Side-chain replacements in a minibinder against a Clostridiaceae N-acetyltransferase

The target is an N-acetyltransferase from Clostridiaceae, possibly a single domain of the full protein. The site spans several strands with their neighbouring loops and helices, and mixes hydrophobic and charged side chains.

Target sequence: MSIKLRNVNKDDCRLLYNWVNDEQVRKSSFKTKKIVYDEHKNWFEEKLNSNNTKIFILEESKQNIGQIRIEIDGSSALIDYSIDKKYRGKGYGIKIIEIIEKEIKKKLPQISTLEAIVKLNNIISQRCFEKNNYNKYLENKYVLYKKEIS

The binder is a helical minibinder of 64 residues.

Starting sequence: MKKAISDKDEKRMEKIAKEHAKKYGKTKKAIKELYKLLKKKFPGVSAAAIRYLVLDEEGVDFFF

Predicted starting complex, target first:
Amino acid sequence: MSIKLRNVNKDDCRLLYNWVNDEQVRKSSFKTKKIVYDEHKNWFEEKLNSNNTKIFILEESKQNIGQIRIEIDGSSALIDYSIDKKYRGKGYGIKIIEIIEKEIKKKLPQISTLEAIVKLNNIISQRCFEKNNYNKYLENKYVLYKKEIS
Amino acid sequence: MKKAISDKDEKRMEKIAKEHAKKYGKTKKAIKELYKLLKKKFPGVSAAAIRYLVLDEEGVDFFF
């Protein structure tokens, strides 16, 4: 049984669209409105061509489990992830965050800091970063997670 | 529990952001320039916190 990150490709546009418009994903996002497909498609094409955005699919036994995206600024990367509804509650959130750290250390060693912003009421995602030993900063309207990796 | 940004710095950044938006608007280009300005003026503040501030809470999820 293998679990791995694969790079997103152009054929993943509809998959990512379906995931981002999942009701629970919209509720966990700071922007809660459903996303229109043409808006998503334009965004996706822009991000595929960007050197500062990397999007990965977590794959296990040829099943698409979830996505994780990093937005790179200098030596820091901002993490956003989601897990397909079918695979929630099974520890994949903790796993995808663990694996992106290993991937970054191996392939993007110029990145020394990982960060994430999580809603105050998203206890599940907060636990996923905490179990990966991110430092927690409770701000007025969100939780900031930060980890130094080099 | 720790905070990443002092209340003083947060208020100062908010003031700068409001003045910048008044002068240049909130286009994607203007937001990117505001981000660069705040990174320079507040080098000890995390990139994520600055992104949250410049994009407001509805914009943070997606999109620099």
């Amino acid at each position: 049984m293998s679990i791995k990150l694969r790079n997103v490709n152009k054929d993943d546009c509809r998959l990512l669209y379906n995931w981002v418009n999942d009701e629970q994903v919209r509720k966990s996002s700071f922007k809660t409105k459903k996303i229109v497909y043409d808006e998503h498609k334009n965004w996706f094409e822009e991000k595929l061509n960007s050197n500062n955005t990397k999007i990965f699919i977590l794959e296990e036994s040829k099943q698409n489990i979830g996505q994780i995206r990093i937005e790179i600024d200098g030596s820091s990367a901002l993490i956003d992830y989601s897990i397909d509804k079918k695979y929630r509650g099974k520890g994949y959130g903790i796993k995808i965050i663990e694996i992106i750290e290993k991937e970054i250390k191996k392939k993007l060693p110029q990145i020394s800091t990982l960060e994430a912003i999580v809603k105050l009421n998203n206890i599940i995602s907060q636990r996923c970063f905490e179990k990966n030993n991110y430092n927690k900063y409770l701000e007025n309207k969100y939780v900031l997670y930060k980890k130094e990796i080099s | 529990m720790k905070k990443a940004i002092s209340d003083k710095d947060e208020k100062r950044m908010e003031k700068i952001a409001k003045e910048h938006a008044k002068k240049y608007g909130k286009t994607k280009k203007a937001i990117k320039e505001l981000y660069k300005l705040l990174k320079k003026k507040f080098p000890g503040v995390s990139a994520a916190a600055i992104r949250y501030l410049v994009l407001d809470e509805e914009g943070v999820d997606f999109f620099f």

All structures and effects described here are predicted, and none rests on measurement. Each trial modifies the working design, meaning the best design so far, and is compared with it.

Trial 1. Consider two binder replacements, Tyr35 to Leu and Asp61 to Ala. Tyr35, in helix 2, lies against target Asp73 and hydrogen-bonds to it, while Asp61, in the C-terminal loop, bonds to the backbone of target Lys31. Together they are predicted to hurt binding severely. The variant has no reliable bound arrangement. Neither new side chain can hydrogen-bond, so two anchors are probably lost, although their separate importance is unknown.

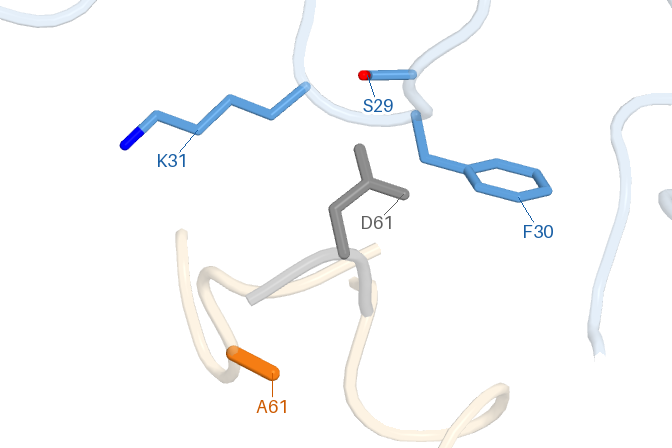
Asp61 to Ala, with the variant laid onto the earlier pose, showing the old side chain in gray, the new one in orange and target Ser29, Phe30 and Lys31 in blue. Dashes in these pictures mark polar contacts in a single prediction; only those that persist from model to model count as bonds in the text.

Trial 2. Phe62 to Tyr and Phe63 to Asp alter the binder's C-terminal loop, where the Phe62 backbone hydrogen-bonds to target Trp43 and Phe63 rests against the same residue. As modelled, the variant probably binds about as strongly, and the starting design stays. Tyr62 packs against target Ile35 and Trp43 and bonds to His40. Asp63 bonds to target Trp43 and forms a salt bridge with Arg69, but lies near Glu71, whose like charge may offset these gains.

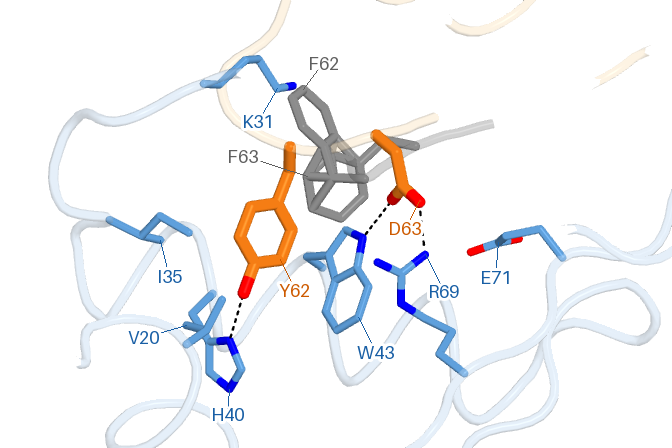
Phe62 to Tyr and Phe63 to Asp, with target Ile35, His40, Trp43, Arg69 and Glu71.

Trial 3. Ala48 to His changes a residue in binder helix 3 that sits against target Glu115 and Ile117 and bonds to Glu115 through its backbone. The prediction makes this likely a major setback. No dependable pose emerges, which suggests that an imidazole ring cannot fit where the helix approaches the target strand so closely.

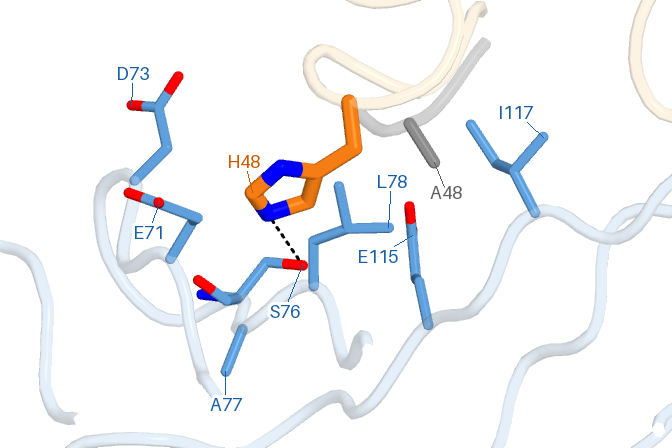
Ala48 to His, with target Leu78, Glu115 and Ile117.

Trial 4. Consider Ala47 to Pro, at the start of binder helix 3, where alanine only grazes target Asp73, Ser76 and Glu115. It is predicted to help binding, and Pro47 enters the working design. Proline makes the same light contacts, while binder Ser46 gains a hydrogen bond to target Glu115. Proline suits the first turn of a helix and may steady the backbone here.

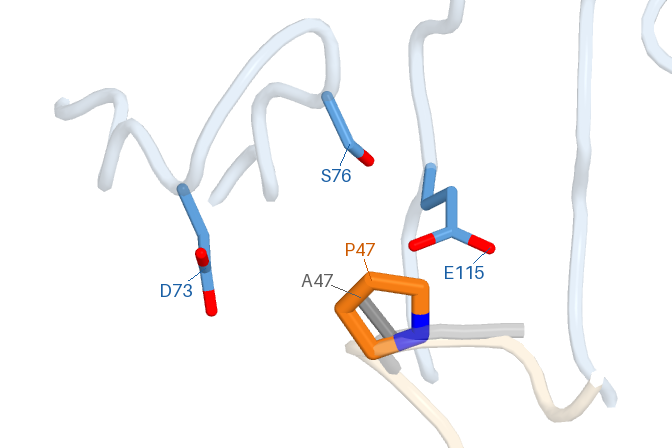
Ala47 to Pro, with target Asp73, Ser76 and Glu115.

Trial 5. Tyr52 to Phe removes the hydroxyl from a ring in binder helix 3 that lies against target Phe30, Ile117 and Tyr142. The variant is expected to bind about as strongly, and Tyr52 stays. Phenylalanine keeps these contacts and also meets target Lys141, so the ring appears to matter more than its hydroxyl.

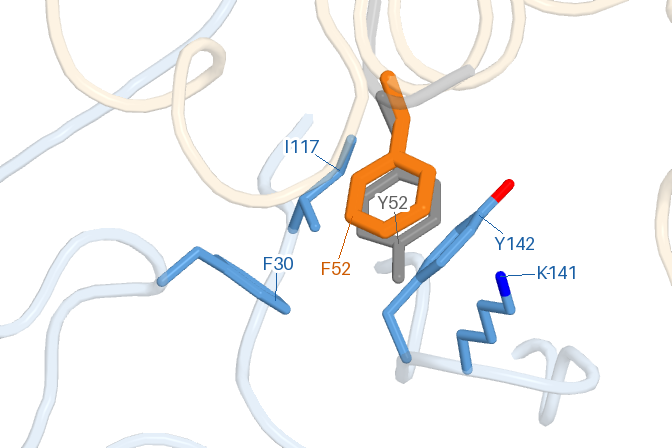
Tyr52 to Phe, with target Phe30, Ile117, Lys141 and Tyr142.

Trial 6. Ser46 to Asn and Pro47 to Asp alter the entry to binder helix 3. Ser46 hydrogen-bonds to target Glu115, and Pro47 lightly touches target Asp73, Ser76 and Glu115. The pair is likely a large setback for computed binding. The variant cannot be placed with confidence. Asp47 would remove proline's rigidity and put a negative charge near two target carboxylates, but Asn46 may share the responsibility.

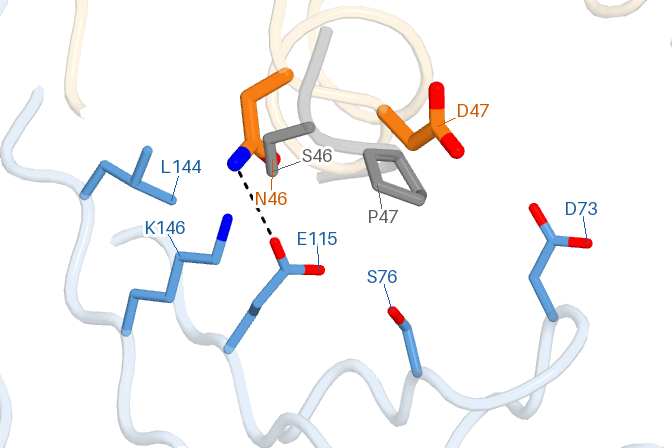
Ser46 to Asn and Pro47 to Asp, with target Asp73, Ser76, Glu115 and Leu144.

Trial 7. Consider Ser46 to Pro together with Phe64 to Arg. Binder Ser46 bonds to target Glu115, and the backbone of the terminal Phe64 bonds to target Lys47. The pair is predicted to help binding, and both are carried forward. Pro46 trades the hydrogen bond for packing against target Leu144, while Arg64 only brushes the target around Lys31, Ile35 and Trp43. New hydrogen bonds join binder Lys3 to target Asn140 and the binder Asp56 backbone to target Lys31. A stiffer loop with a hydrophobic contact may contribute, but neither replacement is tested alone.

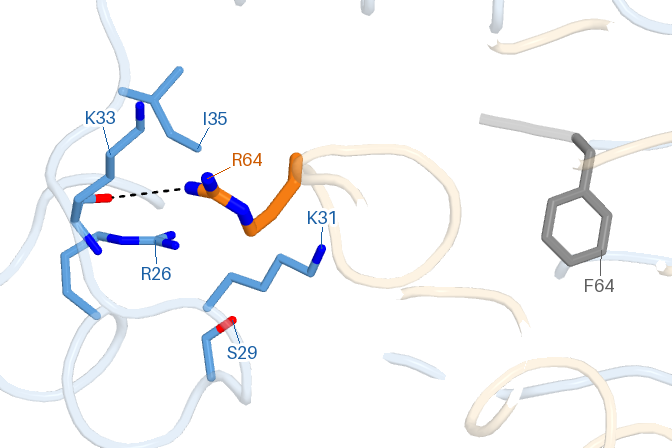
Phe64 to Arg, with the old binder laid onto the new pose near target Arg26, Ser29, Lys31 and Ile35.

Trial 8. Ile5 to Val and Arg51 to Tyr are made together. Ile5, in the binder's N-terminal loop, skims target Glu139 and Tyr142, and Arg51, in helix 3, lies against target Leu78. As modelled, the variant probably binds more strongly, and it becomes the working design. Tyr51 covers target Leu78 and Ile117, while Val5 makes little contact. Binder Ala48 exchanges target Ile117 for Leu144, binder Phe63 gains contacts with target Trp43 and Glu71, and binder Lys28 loses its salt bridge to target Glu46. An aromatic ring plausibly suits this hydrophobic patch better than arginine, though Val5 may also contribute.

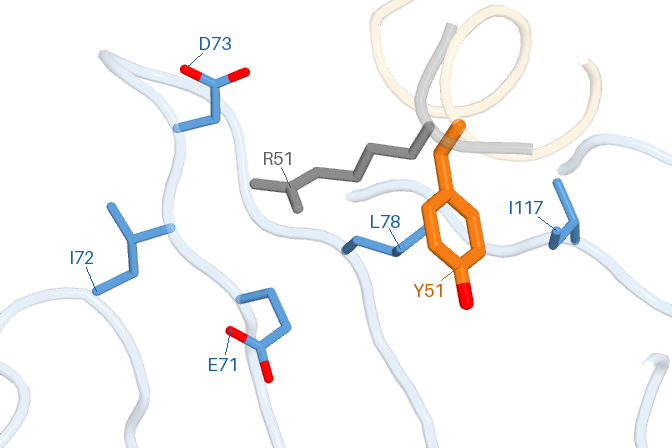
Arg51 to Tyr, with target Glu71, Asp73, Leu78 and Ile117.

Trial 9. Ala48 to Leu enlarges a binder residue that now rests on target Glu115 and Leu144, with its backbone still bonded to Glu115. The prediction makes this likely a setback. Leucine keeps the bond and contacts target Leu78, Glu115, Ala116 and Ile117, but no longer Leu144. As with histidine, the added bulk probably disturbs the seating of the helix, even though leucine touches more of the target.

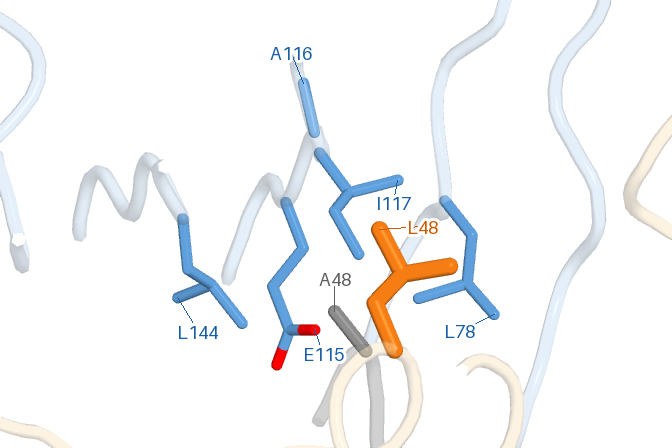
Ala48 to Leu, with target Leu78, Glu115, Ala116, Ile117 and Leu144.

Trial 10. Consider Lys3 to Asn in the binder's N-terminal loop, where lysine now has only glancing contact with target Tyr137 through Asn140. It is predicted to hurt binding. Asn3 does not reach target Asn140, and binder Glu10 loses its hydrogen bond to that residue. Lysine may help position this segment despite touching little itself.

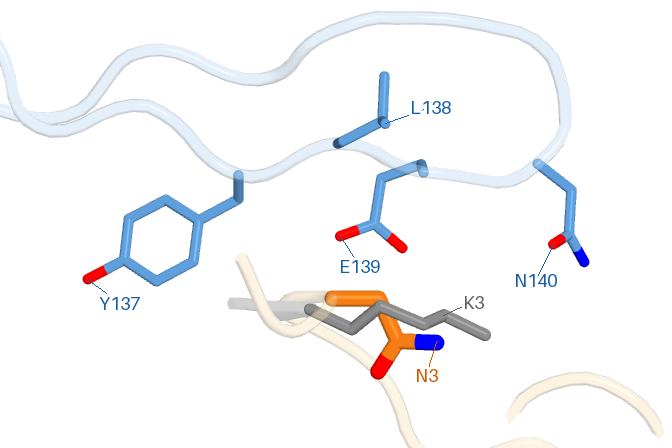
Lys3 to Asn, with target Tyr137, Leu138, Glu139 and Asn140.

Trial 11. Ala49 to Thr puts a branched side chain in binder helix 3, where alanine just reaches target Tyr142 and Leu144. The variant is expected to bind less strongly. Threonine adds no contact, and binder Ala48 loses its packing against target Leu144, suggesting that the extra volume nudges the helix.

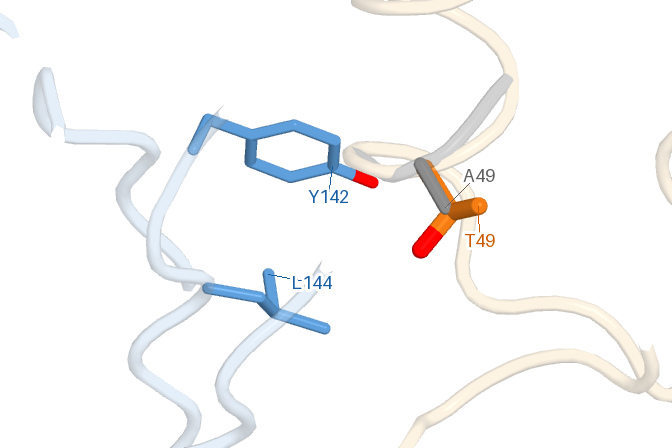
Ala49 to Thr, with target Tyr142 and Leu144.

Trial 12. Lys39 to Arg conserves the charge of a residue in binder helix 2 that lies against target Asp73 and forms a salt bridge with it. This is likely neutral for computed binding, and Lys39 stays. Arginine keeps the bridge without the packing, and binder Lys28 pairs again with target Glu46. Either positive side chain seems to serve.

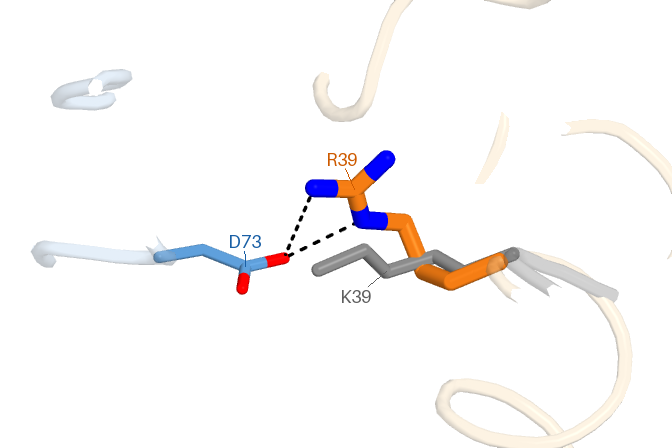
Lys39 to Arg, with target Asp73.

Trial 13. Consider Lys3 to Gly, which removes the side chain of the binder residue skirting target Tyr137 through Asn140. It is predicted to hurt binding. Gly3 no longer reaches Asn140, and binder Met1 and Lys2 lose their packing against target Leu138 and Tyr137, respectively. Glycine may loosen the loop, and both this and the asparagine result suggest that Lys3 supports nearby contacts.

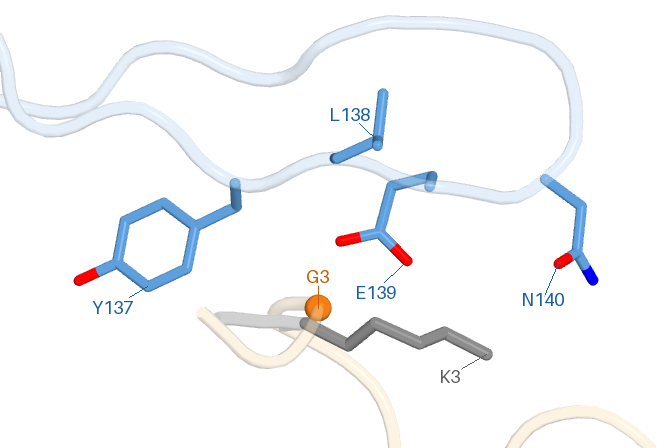
Lys3 to Gly, with target Tyr137, Leu138, Glu139 and Asn140.

Trial 14. Ala49 to Leu places a larger hydrophobic group where the binder only grazes target Tyr142 and Leu144. As modelled, the variant probably binds far less strongly. Leu49 packs against target Glu139 and Leu144, but binder Ala48, Tyr51 and Tyr52 lose their packing against target Leu144, Ile117 and Tyr142, respectively. Gains at binder Ala48 and Arg64 do not compensate. Taken with threonine, this suggests that growing bulk at position 49 progressively unseats helix 3.

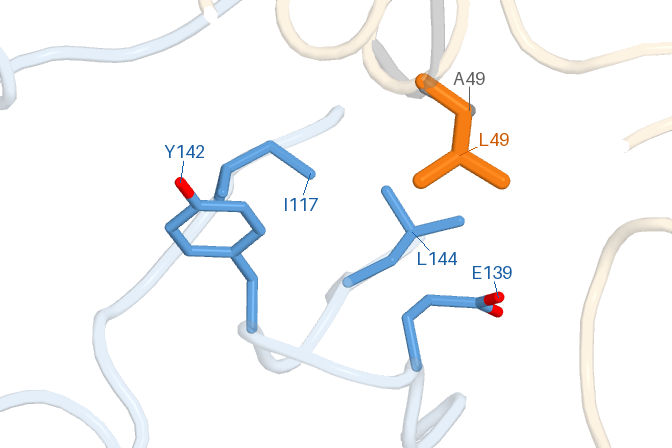
Ala49 to Leu, with target Ile117, Glu139, Tyr142 and Leu144.

Trial 15. Val5 to Arg adds a positive charge to the binder's N-terminal loop, where valine lightly touches target Glu139. The prediction makes this likely a setback. Arg5 forms a salt bridge with Glu139, so the contacts do not explain the result. An exposed ion pair may not repay the cost of desolvating and ordering a long side chain.

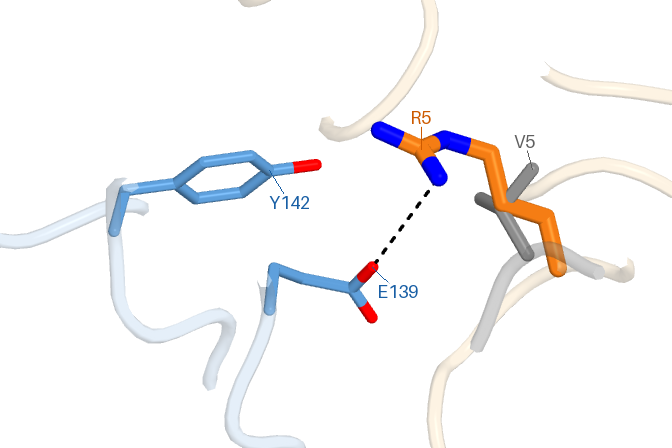
Val5 to Arg, with target Glu139 and Tyr142.

Trial 16. Consider Phe63 to Asn in the binder's C-terminal loop. Phenylalanine now lies against target Glu71 and Leu78, and its backbone bonds to target Trp43. The replacement is predicted to help binding and joins the working design. Asn63 keeps the backbone bond and the Glu71 contact while giving up Leu78, so no new contact explains the gain. A neutral polar group may suit these charged surroundings, avoiding the repulsion that aspartate risks in trial 2.

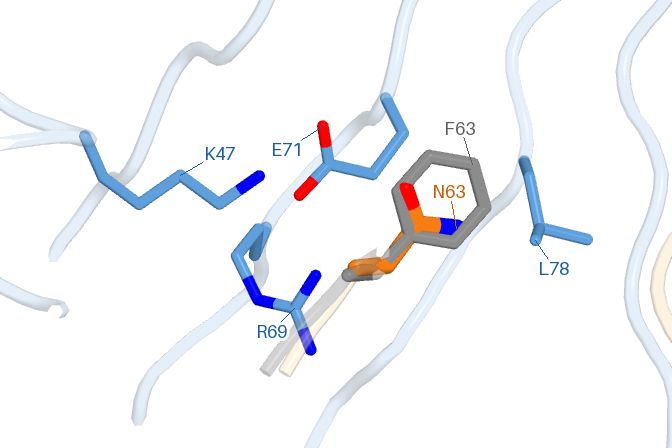
Phe63 to Asn, with target Lys47, Arg69, Glu71 and Leu78.

Trial 17. Lys2 to Val and Arg64 to Ala alter both ends of the binder. Lys2 rests on target Tyr137 and pairs backbone to backbone with Leu138. Arg64 by now packs against target Val20, Ile35 and Trp43 and bonds to His40. The variant is expected to bind far less strongly. Val2 preserves the lysine's contacts, but Ala64 holds no lasting contact and the pose shifts. Binder Asp56 loses a salt bridge to target Lys141, and binder Asn63 its bond to target Trp43. Losing the arginine is the likelier cause, though it is not isolated.

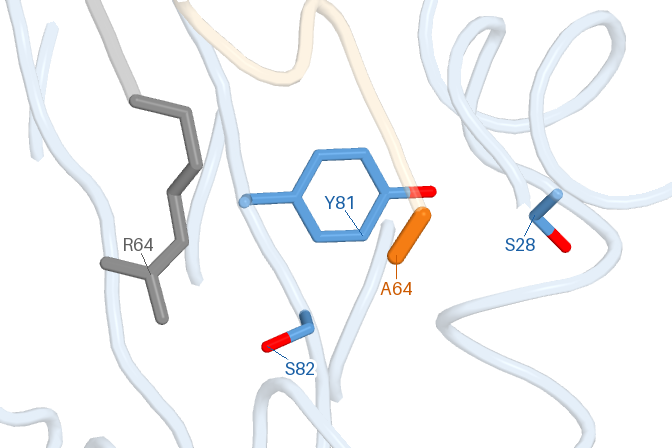
Arg64 to Ala, with the old binder laid onto the new pose near target Ser28, Tyr81 and Ser82.

Trial 18. Met1 to Trp and Pro46 to Asn change two binder loop residues. Met1 lies against target Lys136 and Leu138, and Pro46 against target Leu144. The pair is likely a severe setback for computed binding. No reliable complex results. Tryptophan may be too bulky, or asparagine may sacrifice proline's rigidity and packing. Asn46 also appears in trial 6, but never alone, so its role remains uncertain.

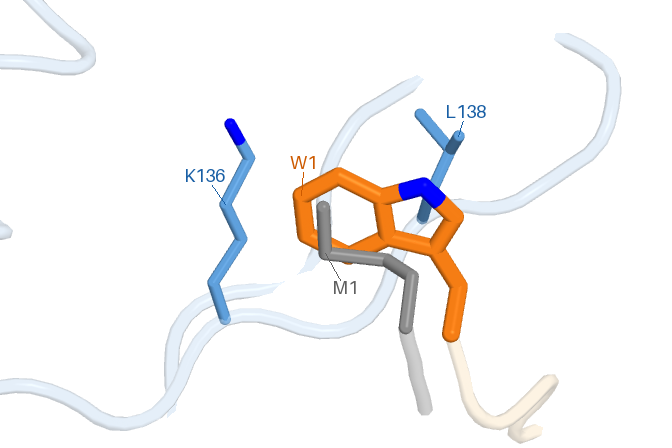
Met1 to Trp, with target Lys136 and Leu138.

Trial 19. Consider Glu10 to His in binder helix 1, where glutamate hydrogen-bonds to target Asn140. It is predicted to leave binding about the same, and Glu10 stays. His10 makes no persistent contact, and binder Val5 loses a backbone bond to target Glu139, so these two hydrogen bonds appear to contribute little.

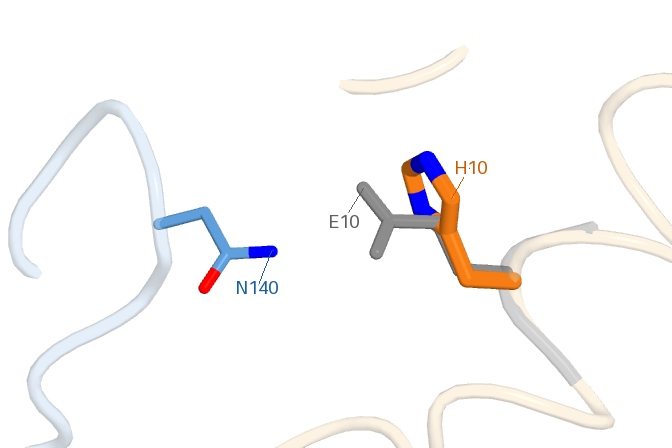
Glu10 to His, with target Asn140.

The best design overall is that of trial 16, which is predicted to bind far better than the start. It carries Ile5 to Val, Ser46 to Pro, Ala47 to Pro, Arg51 to Tyr, Phe63 to Asn and Phe64 to Arg.

Final sequence: MKKAVSDKDEKRMEKIAKEHAKKYGKTKKAIKELYKLLKKKFPGVPPAAIYYLVLDEEGVDFNR

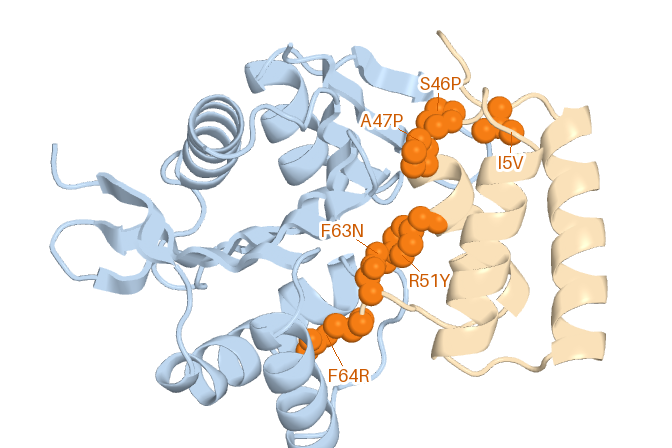
The whole final complex, with the target in pale blue, the binder in pale orange and the side chains that differ from the start as orange spheres.

The predictions favor a binder whose helix 3 sits closely on target Leu78, Glu115, Ile117 and Leu144. They favor proline at binder position 47 and alanine at 48 and 49. Pro46 and Tyr51 fit this surface too, although each enters with a second replacement. At binder position 52, either tyrosine or phenylalanine covers target Phe30, Ile117 and Tyr142.

Around this core, the favored design meets target Asp73 with Tyr35 and a positive side chain at position 39. Its N-terminal loop runs along target Lys136 through Asn140, with lysine preferred at position 3. At the other end, neutral Asn63 sits beside target Glu71, and the long Arg64 reaches target Val20, Ile35, His40 and Trp43. The predictions disfavor bulk at binder positions 48 and 49, asparagine or glycine at 3, and arginine at 5. Paired replacements also caution against stripping the polar groups from 35 and 61, placing asparagine at 46 or aspartate at 47, and shortening 64.